# Designing a nanobody against ATP synthase epsilon chain 2

The target is ATP synthase epsilon chain 2 from Ralstonia nicotianae: MPLLTVDVVTAEERLYQGTAKFVVVPGTEGELGILPGHEPLLTRLRPGTVRVTLENDDEVILFVAGGFAHILPQEVILLADTAVRARDLDEAKAQQARKAAEELLQNSRSKIDYARAQAELAEAVAQLAAIERARRRRR

The starting binder is a nanobody (VHH): EVQLVESGGGLVQPGRSLTLSCAASGFPISSYLMGWYRQAPGKQRELVAAISGSETDYADSVKGRFTISRDNAKNSIYLQMNSLRPEDTALYYCAAYSSSRSSRYWGQGTQVTVSS

Here is the predicted structure of the unmutated complex.
Amino acid sequence: MPLLTVDVVTAEERLYQGTAKFVVVPGTEGELGILPGHEPLLTRLRPGTVRVTLENDDEVILFVAGGFAHILPQEVILLADTAVRARDLDEAKAQQARKAAEELLQNSRSKIDYARAQAELAEAVAQLAAIERARRRRR
Amino acid sequence: EVQLVESGGGLVQPGRSLTLSCAASGFPISSYLMGWYRQAPGKQRELVAAISGSETDYADSVKGRFTISRDNAKNSIYLQMNSLRPEDTALYYCAAYSSSRSSRYWGQGTQVTVSS
């Protein structure tokens, strides 16, 4: 059975290493599903959920705040700006960040402030989604 | 042993260009995923550009203005930065990653300041 080596790495540490039969990453154009044998690809990530399906069908759920995915036929490396296992995310802080970003959008004084607030909102929403998925897929 | 040494940073006016260099020693860069990160004051370090084999990609904020390249014979990567803006001001780091060695290497960084 073909498998992928999966690494999730930030500037400061390796958050996850394992083997998987399938990986879904949050590409800028939508979710990208990666099976063993995928053509080499280096692509940008948006804030979102990474799902790693293990050989036994268990799932590991992570949040990434953006970065790059380096895909090879037997390997997936995620170079993340920030990454956290979903079980380690703080829902209260994520709800606070969402509310703060929504307030900034309402009070934006410039195009740059508006764009920054939208990015903060997208990150908070993605963190909350990762928490929700991890709770539903407890194993 | 393993070293990454960045150079080429400096103070430049908005709209100008700079080229950063990163010389690697102790390992062949052709076997690694290479990249440039930057860290602005008060911000987290962010990935700006990456190169592996013939594949490259860029952060949206620099796409069209920055170009990453490499020279395997000199064991070096480069970042051509055009149309520089004040928001590009940061400490720029070269990085290398190999999953088989479970290792990430960093340089000490080179400062780029874009100011009138």

The site lies largely on target strands, where Val9, Leu42, Phe68, Ile77 and Leu79 offer a hydrophobic surface. Target Asp7, Arg14, Arg44, His70 and Glu75 supply polar partners, as does the loop backbone at Thr10 and Ala11. The nanobody engages this site with its framework and all three binding loops (CDRs). Numbering is sequential along each chain and follows no antibody scheme.

Every structure and outcome here is computed, and none comes from a measurement.

## p.Leu33Ile, p.Ala50Leu, p.Glu55Phe

How do these three hydrophobic substitutions affect the starting design?

Result: Predicted affinity is lower, so the starting design remains the incumbent, the best so far. Binder Leu33 originally rests against target His70 and Leu79, while Ala50 and Glu55 both meet target Leu42. The mutant cannot be placed reliably, so contacts do not explain the loss.

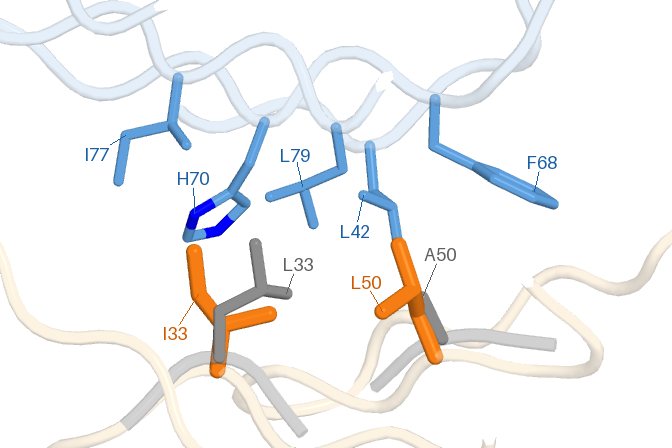
The p.Leu33Ile and p.Ala50Leu substitutions (old side chains gray, new orange), with target Leu42, His70 and Leu79 in blue. Here and below, any dashes link polar atoms that lie close in one sampled model; the discussion ignores those that don't recur across predictions.

## p.Thr56Ile, p.Tyr58Asp, p.Arg104Thr

What follows from changing two CDR2 residues and shortening a CDR3 arginine?

Result: The calculation disfavors this mutant. Binder Thr56 and Tyr58 only graze the target, whereas Arg104 hydrogen-bonds to the backbone of target Thr10. Threonine may be too short to do so, but there is no dependable model to check.

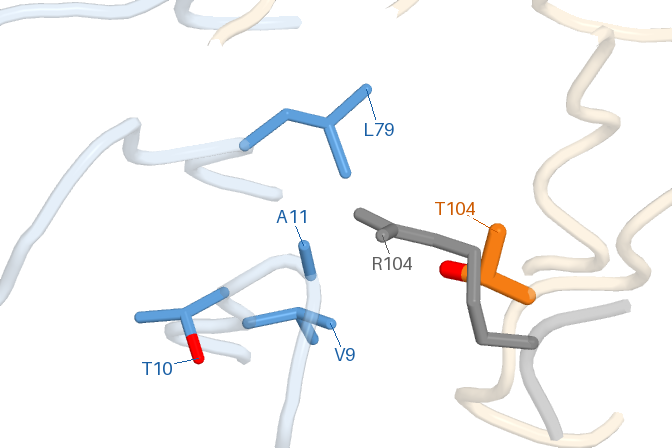
The p.Arg104Thr substitution beside target Val9, Thr10 and Ala11.

## p.Thr56Glu, p.Ala59Trp, p.Ser99Asn

How does the design respond to three larger side chains?

Result: The combination is predicted to be deleterious. Binder Thr56 and Ala59 sit at the fringe of the interface, and CDR3 Ser99 hydrogen-bonds to target Glu75. Where their replacements lie is uncertain, leaving the cause open.

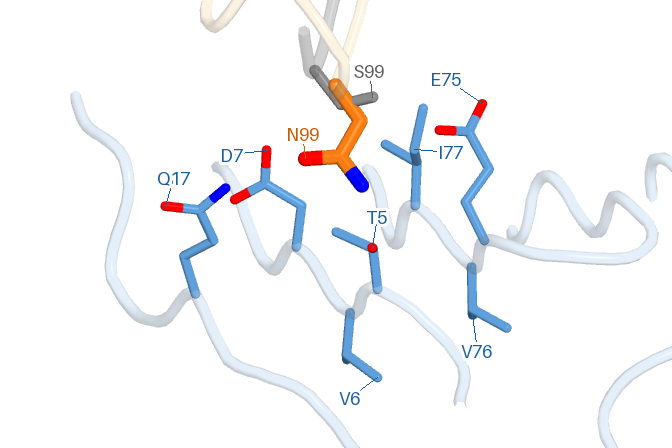
The p.Ser99Asn substitution near target Asp7, Glu75 and Ile77.

## p.Ala50Tyr, p.Tyr58Leu, p.Arg104Met

What if CDR2 gains one tyrosine and loses another while CDR3 gives up a charge?

Result: There is a predicted loss. Tyrosine adds bulk where binder Ala50 meets target Leu42, and methionine cannot reproduce the arginine side chain's hydrogen bonding to target Thr10. Either could matter, though the modelled complex is too uncertain to tell.

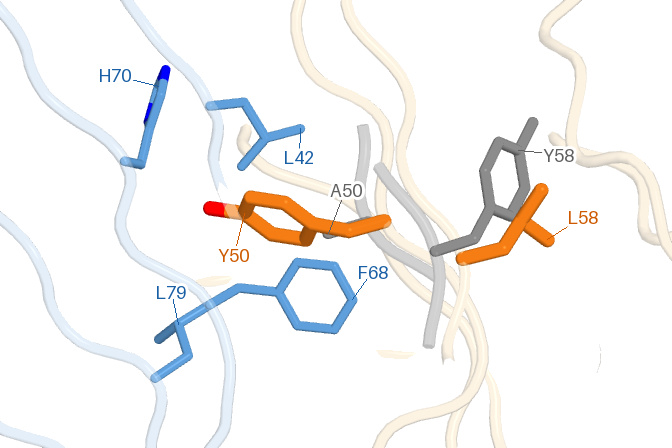
The p.Ala50Tyr and p.Tyr58Leu substitutions with target Leu42, Phe68 and Leu79.

## p.Leu33His, p.Ile51Trp, p.Ala59Tyr

What do three new rings in CDR1 and CDR2 do?

Result: Predicted affinity is lower, and the starting design stands. Binder Ile51 and Ala59 have little target contact to lose. Polar histidine may suit target Leu79 less than binder Leu33 does, but no trustworthy placement confirms this.

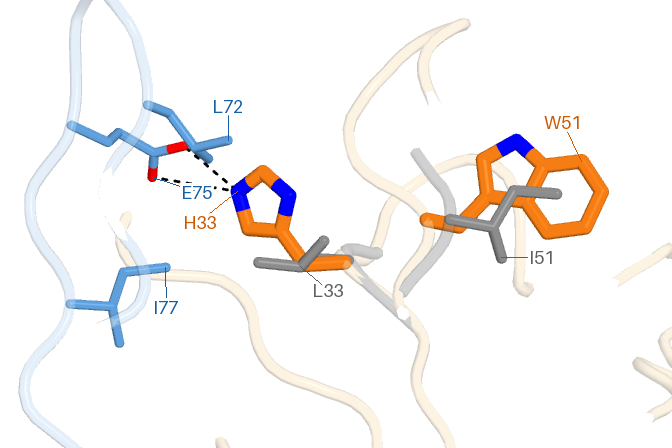
The p.Leu33His and p.Ile51Trp substitutions, with the old binder overlaid on the new pose, near target Leu72, Glu75 and Ile77.

## p.Ala50Phe, p.Ser99His, p.Arg104Phe

What do three new rings in CDR2 and CDR3 do?

Result: A slight predicted gain makes this mutant the incumbent. Both phenylalanines lean on target Leu79, replacing the contact with target Leu42 and the bond to target Thr10. Binder His99 keeps the hydrogen bond to target Glu75 and packs against it and Thr5. Added packing may offset what is lost, but no substitution can be credited alone.

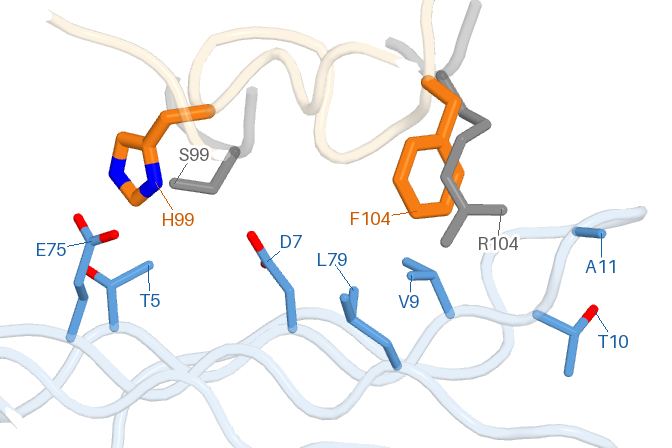
The p.Ser99His and p.Arg104Phe substitutions with target Thr5, Thr10, Glu75 and Leu79.

## p.Ser52Asp, p.Ser102Gly, p.Phe104Arg

What happens when two serines are replaced and arginine returns?

Result: Predicted affinity is far lower. In the incumbent, CDR2 Ser52 hydrogen-bonds to target His70, CDR3 Ser102 to target Asp7 and Gln17, and binder Phe104 touches target Leu79. The mutant has no reliable placement. Since the starting design accommodates Arg104, the serine replacements seem the likelier cause.

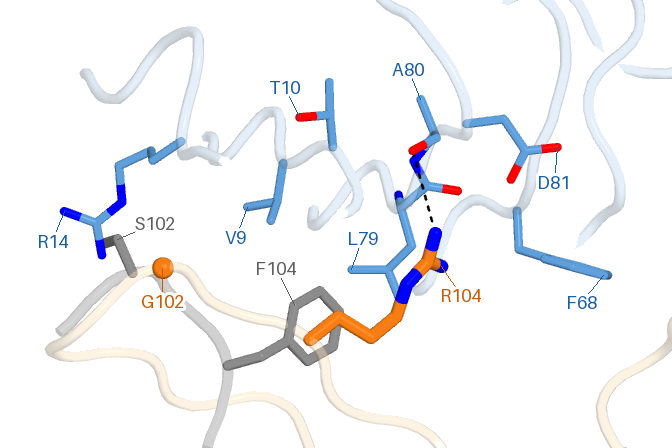
The p.Phe104Arg and p.Ser102Gly substitutions with target Val9, Arg14 and Leu79.

## p.Glu55Arg, p.Tyr58Glu, p.Tyr97Gln

How does a charge reversal fare alongside two tyrosine replacements?

Result: The calculation strongly disfavors it. Binder Glu55 contacts target Leu42, and the backbone of binder Tyr58 bonds to target Arg44. CDR3 Tyr97 covers target Val9 and Ile77 while hydrogen-bonding to Asp7. Losing that ring may be costly, although the new contacts cannot be established.

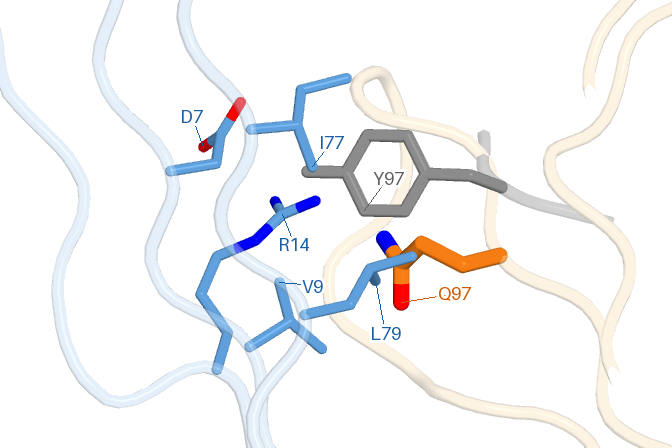
The p.Tyr97Gln substitution with target Asp7, Val9 and Ile77.

## p.Pro28Thr, p.Phe50Ala, p.Phe104Arg

What comes of reverting both phenylalanines and replacing a CDR1 proline?

Result: The set is predicted to be roughly neutral and is not kept. Binder position 28 has no lasting target contact in either form. Both phenylalanine contacts with target Leu79 go, but binder Ala50 meets target Phe68, and Arg104 lies along target Val9 and Ala11, bonding to the Thr10 and Ala11 backbone. These exchanges may approximately cancel.

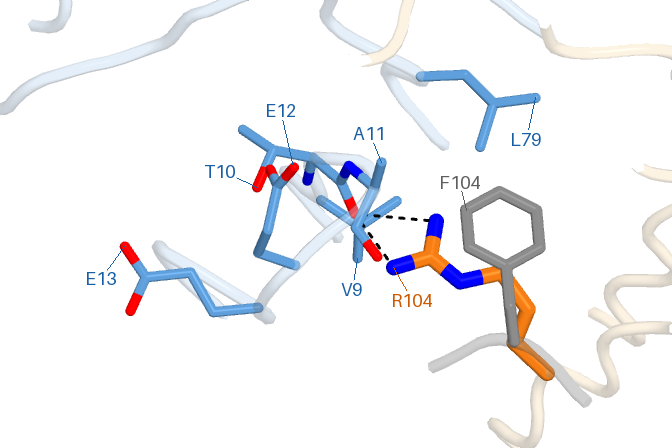
The p.Phe104Arg substitution with target Val9, Thr10, Ala11 and Leu79.

## p.Phe50Ala, p.Asp57Glu, p.Tyr97His

What if two side chains shrink while a CDR2 acid lengthens?

Result: Predicted affinity is higher, and all three substitutions carry forward. Binder position 50 trades target Leu79 for Phe68. Glu57 retains packing against target Leu42, Arg44 and Phe68 and adds Thr43, but loses aspartate's bond to the Arg44 backbone. Binder His97 keeps only target Ile77 in this model. With several contacts lost, the gain has no obvious structural explanation.

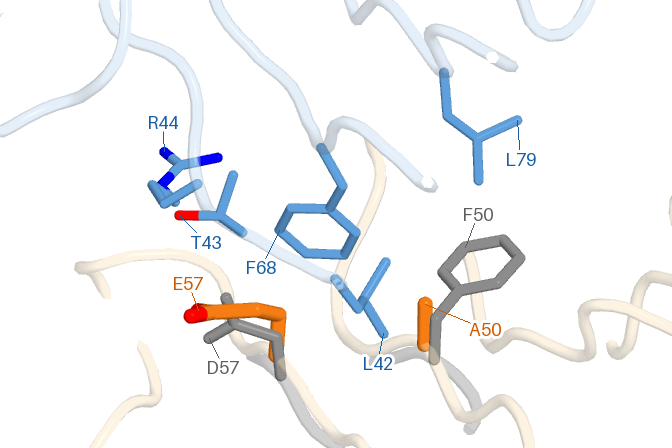
The p.Asp57Glu and p.Phe50Ala substitutions with target Leu42, Thr43, Arg44 and Phe68.

## p.Ala50Ile

What does a branched hydrophobic side chain do here on its own?

Result: It is predicted to be deleterious, so alanine stays. Isoleucine reaches target Leu42 and Leu79 as well as Phe68. However, binder Glu57 loses packing against target Thr43 and Arg44, despite gaining a salt bridge to the latter, and framework Arg45 leaves target Ala11. The branched shape may shift neighboring contacts at a net cost.

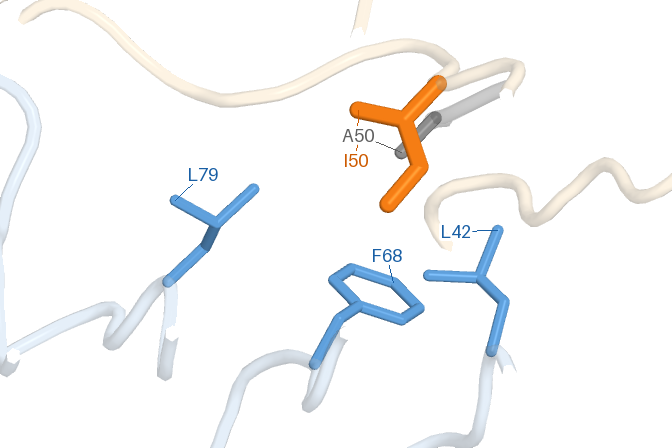
The p.Ala50Ile substitution with target Leu42, Phe68 and Leu79.

## p.His99Ala

What is the effect of trimming this CDR3 side chain to a methyl group?

Result: The calculation favors the mutant, which becomes the incumbent. Histidine's hydrogen bonds to target Asp7 and Glu75 disappear, but alanine nestles against both residues and Ile77. The backbone of binder Ser100 now bonds to target Glu75, suggesting that a small side chain lets the loop settle closer.

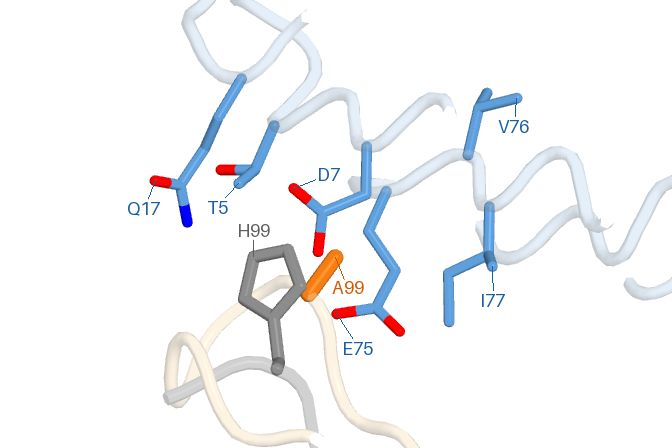
The p.His99Ala substitution with target Asp7, Glu75 and Ile77.

## p.Glu55Leu, p.Ser102Asn, p.Phe104Arg

How does arginine fare when paired with a CDR2 leucine and a CDR3 asparagine?

Result: The predicted gain is large, and this mutant takes over. Binder Leu55 gives up a bond to the target Leu42 backbone but extends its packing from Leu41 and Leu42 to Pro40, a nonpolar patch that plausibly suits leucine better than glutamate. Binder position 102 switches its hydrogen bond from target Gln17 to Arg14. Arg104 keeps the contact with target Val9 and adds a bond to the Thr10 backbone. Their contributions cannot be separated.

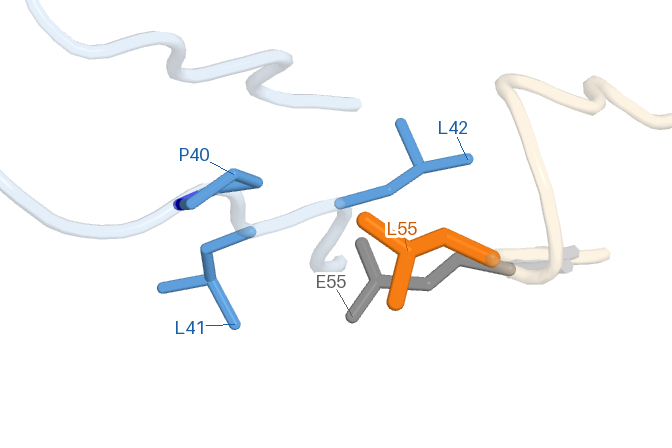
The p.Glu55Leu substitution with target Pro40, Leu41 and Leu42.

## p.Ala99Arg

What does a positive charge do beside target Asp7 and Glu75?

Result: Predicted affinity is lower, and alanine is retained. Arginine keeps alanine's partners, reaches target Thr5 and Gln17, and bonds to the backbone of target Val6 and Gly18. Yet binder Ser100 loses its hydrogen bonds to target Glu75, which may outweigh these additions.

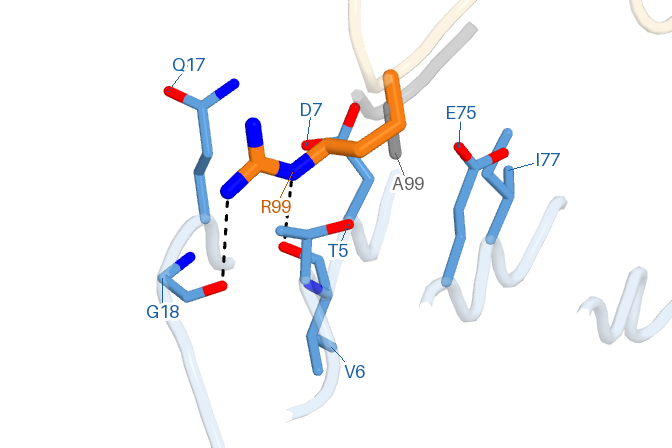
The p.Ala99Arg substitution with target Val6, Asp7, Gly18 and Glu75.

## The final design

The best design overall is: EVQLVESGGGLVQPGRSLTLSCAASGFPISSYLMGWYRQAPGKQRELVAAISGSLTEYADSVKGRFTISRDNAKNSIYLQMNSLRPEDTALYYCAAHSASRNSRYWGQGTQVTVSS

It carries p.Glu55Leu, p.Asp57Glu, p.Tyr97His, p.Ser99Ala and p.Ser102Asn. Its predicted affinity is far higher than the starting design's, and its interface is modelled with confidence.

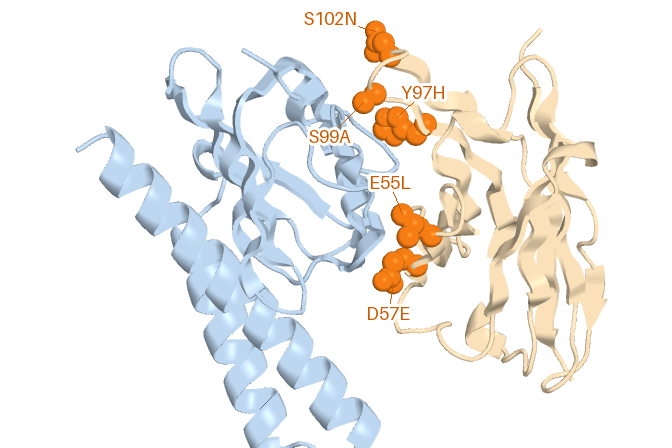
The final complex, with the target pale blue, the binder pale orange and side chains that differ from the start as orange spheres.

## What this target wants from a binder

The predictions favor nonpolar cover for the hydrophobic surface: binder Leu33 on target Ile77 and Leu79, framework Leu47 and CDR2 Ala50 on target Phe68, and binder Leu55 on target Pro40 to Leu42. Framework Tyr37, Arg45 and Trp106 gather around target Ala11.

They also favor matched polar partners. In the final model, binder Glu57 and Asp60 form salt bridges with target Arg44. Binder Ser52, His97, Ser100, Asn102 and Arg104 hydrogen-bond to target His70, Asp7, Glu75, Arg14 and the Thr10 backbone, respectively, though none is tested alone.

The clearest predicted preferences are for alanine over histidine or arginine at binder position 99, and over isoleucine at 50, although phenylalanine at 50 is tolerated in one combination. The calculations argue against enlarging a side chain for extra contacts when its neighbors lose theirs.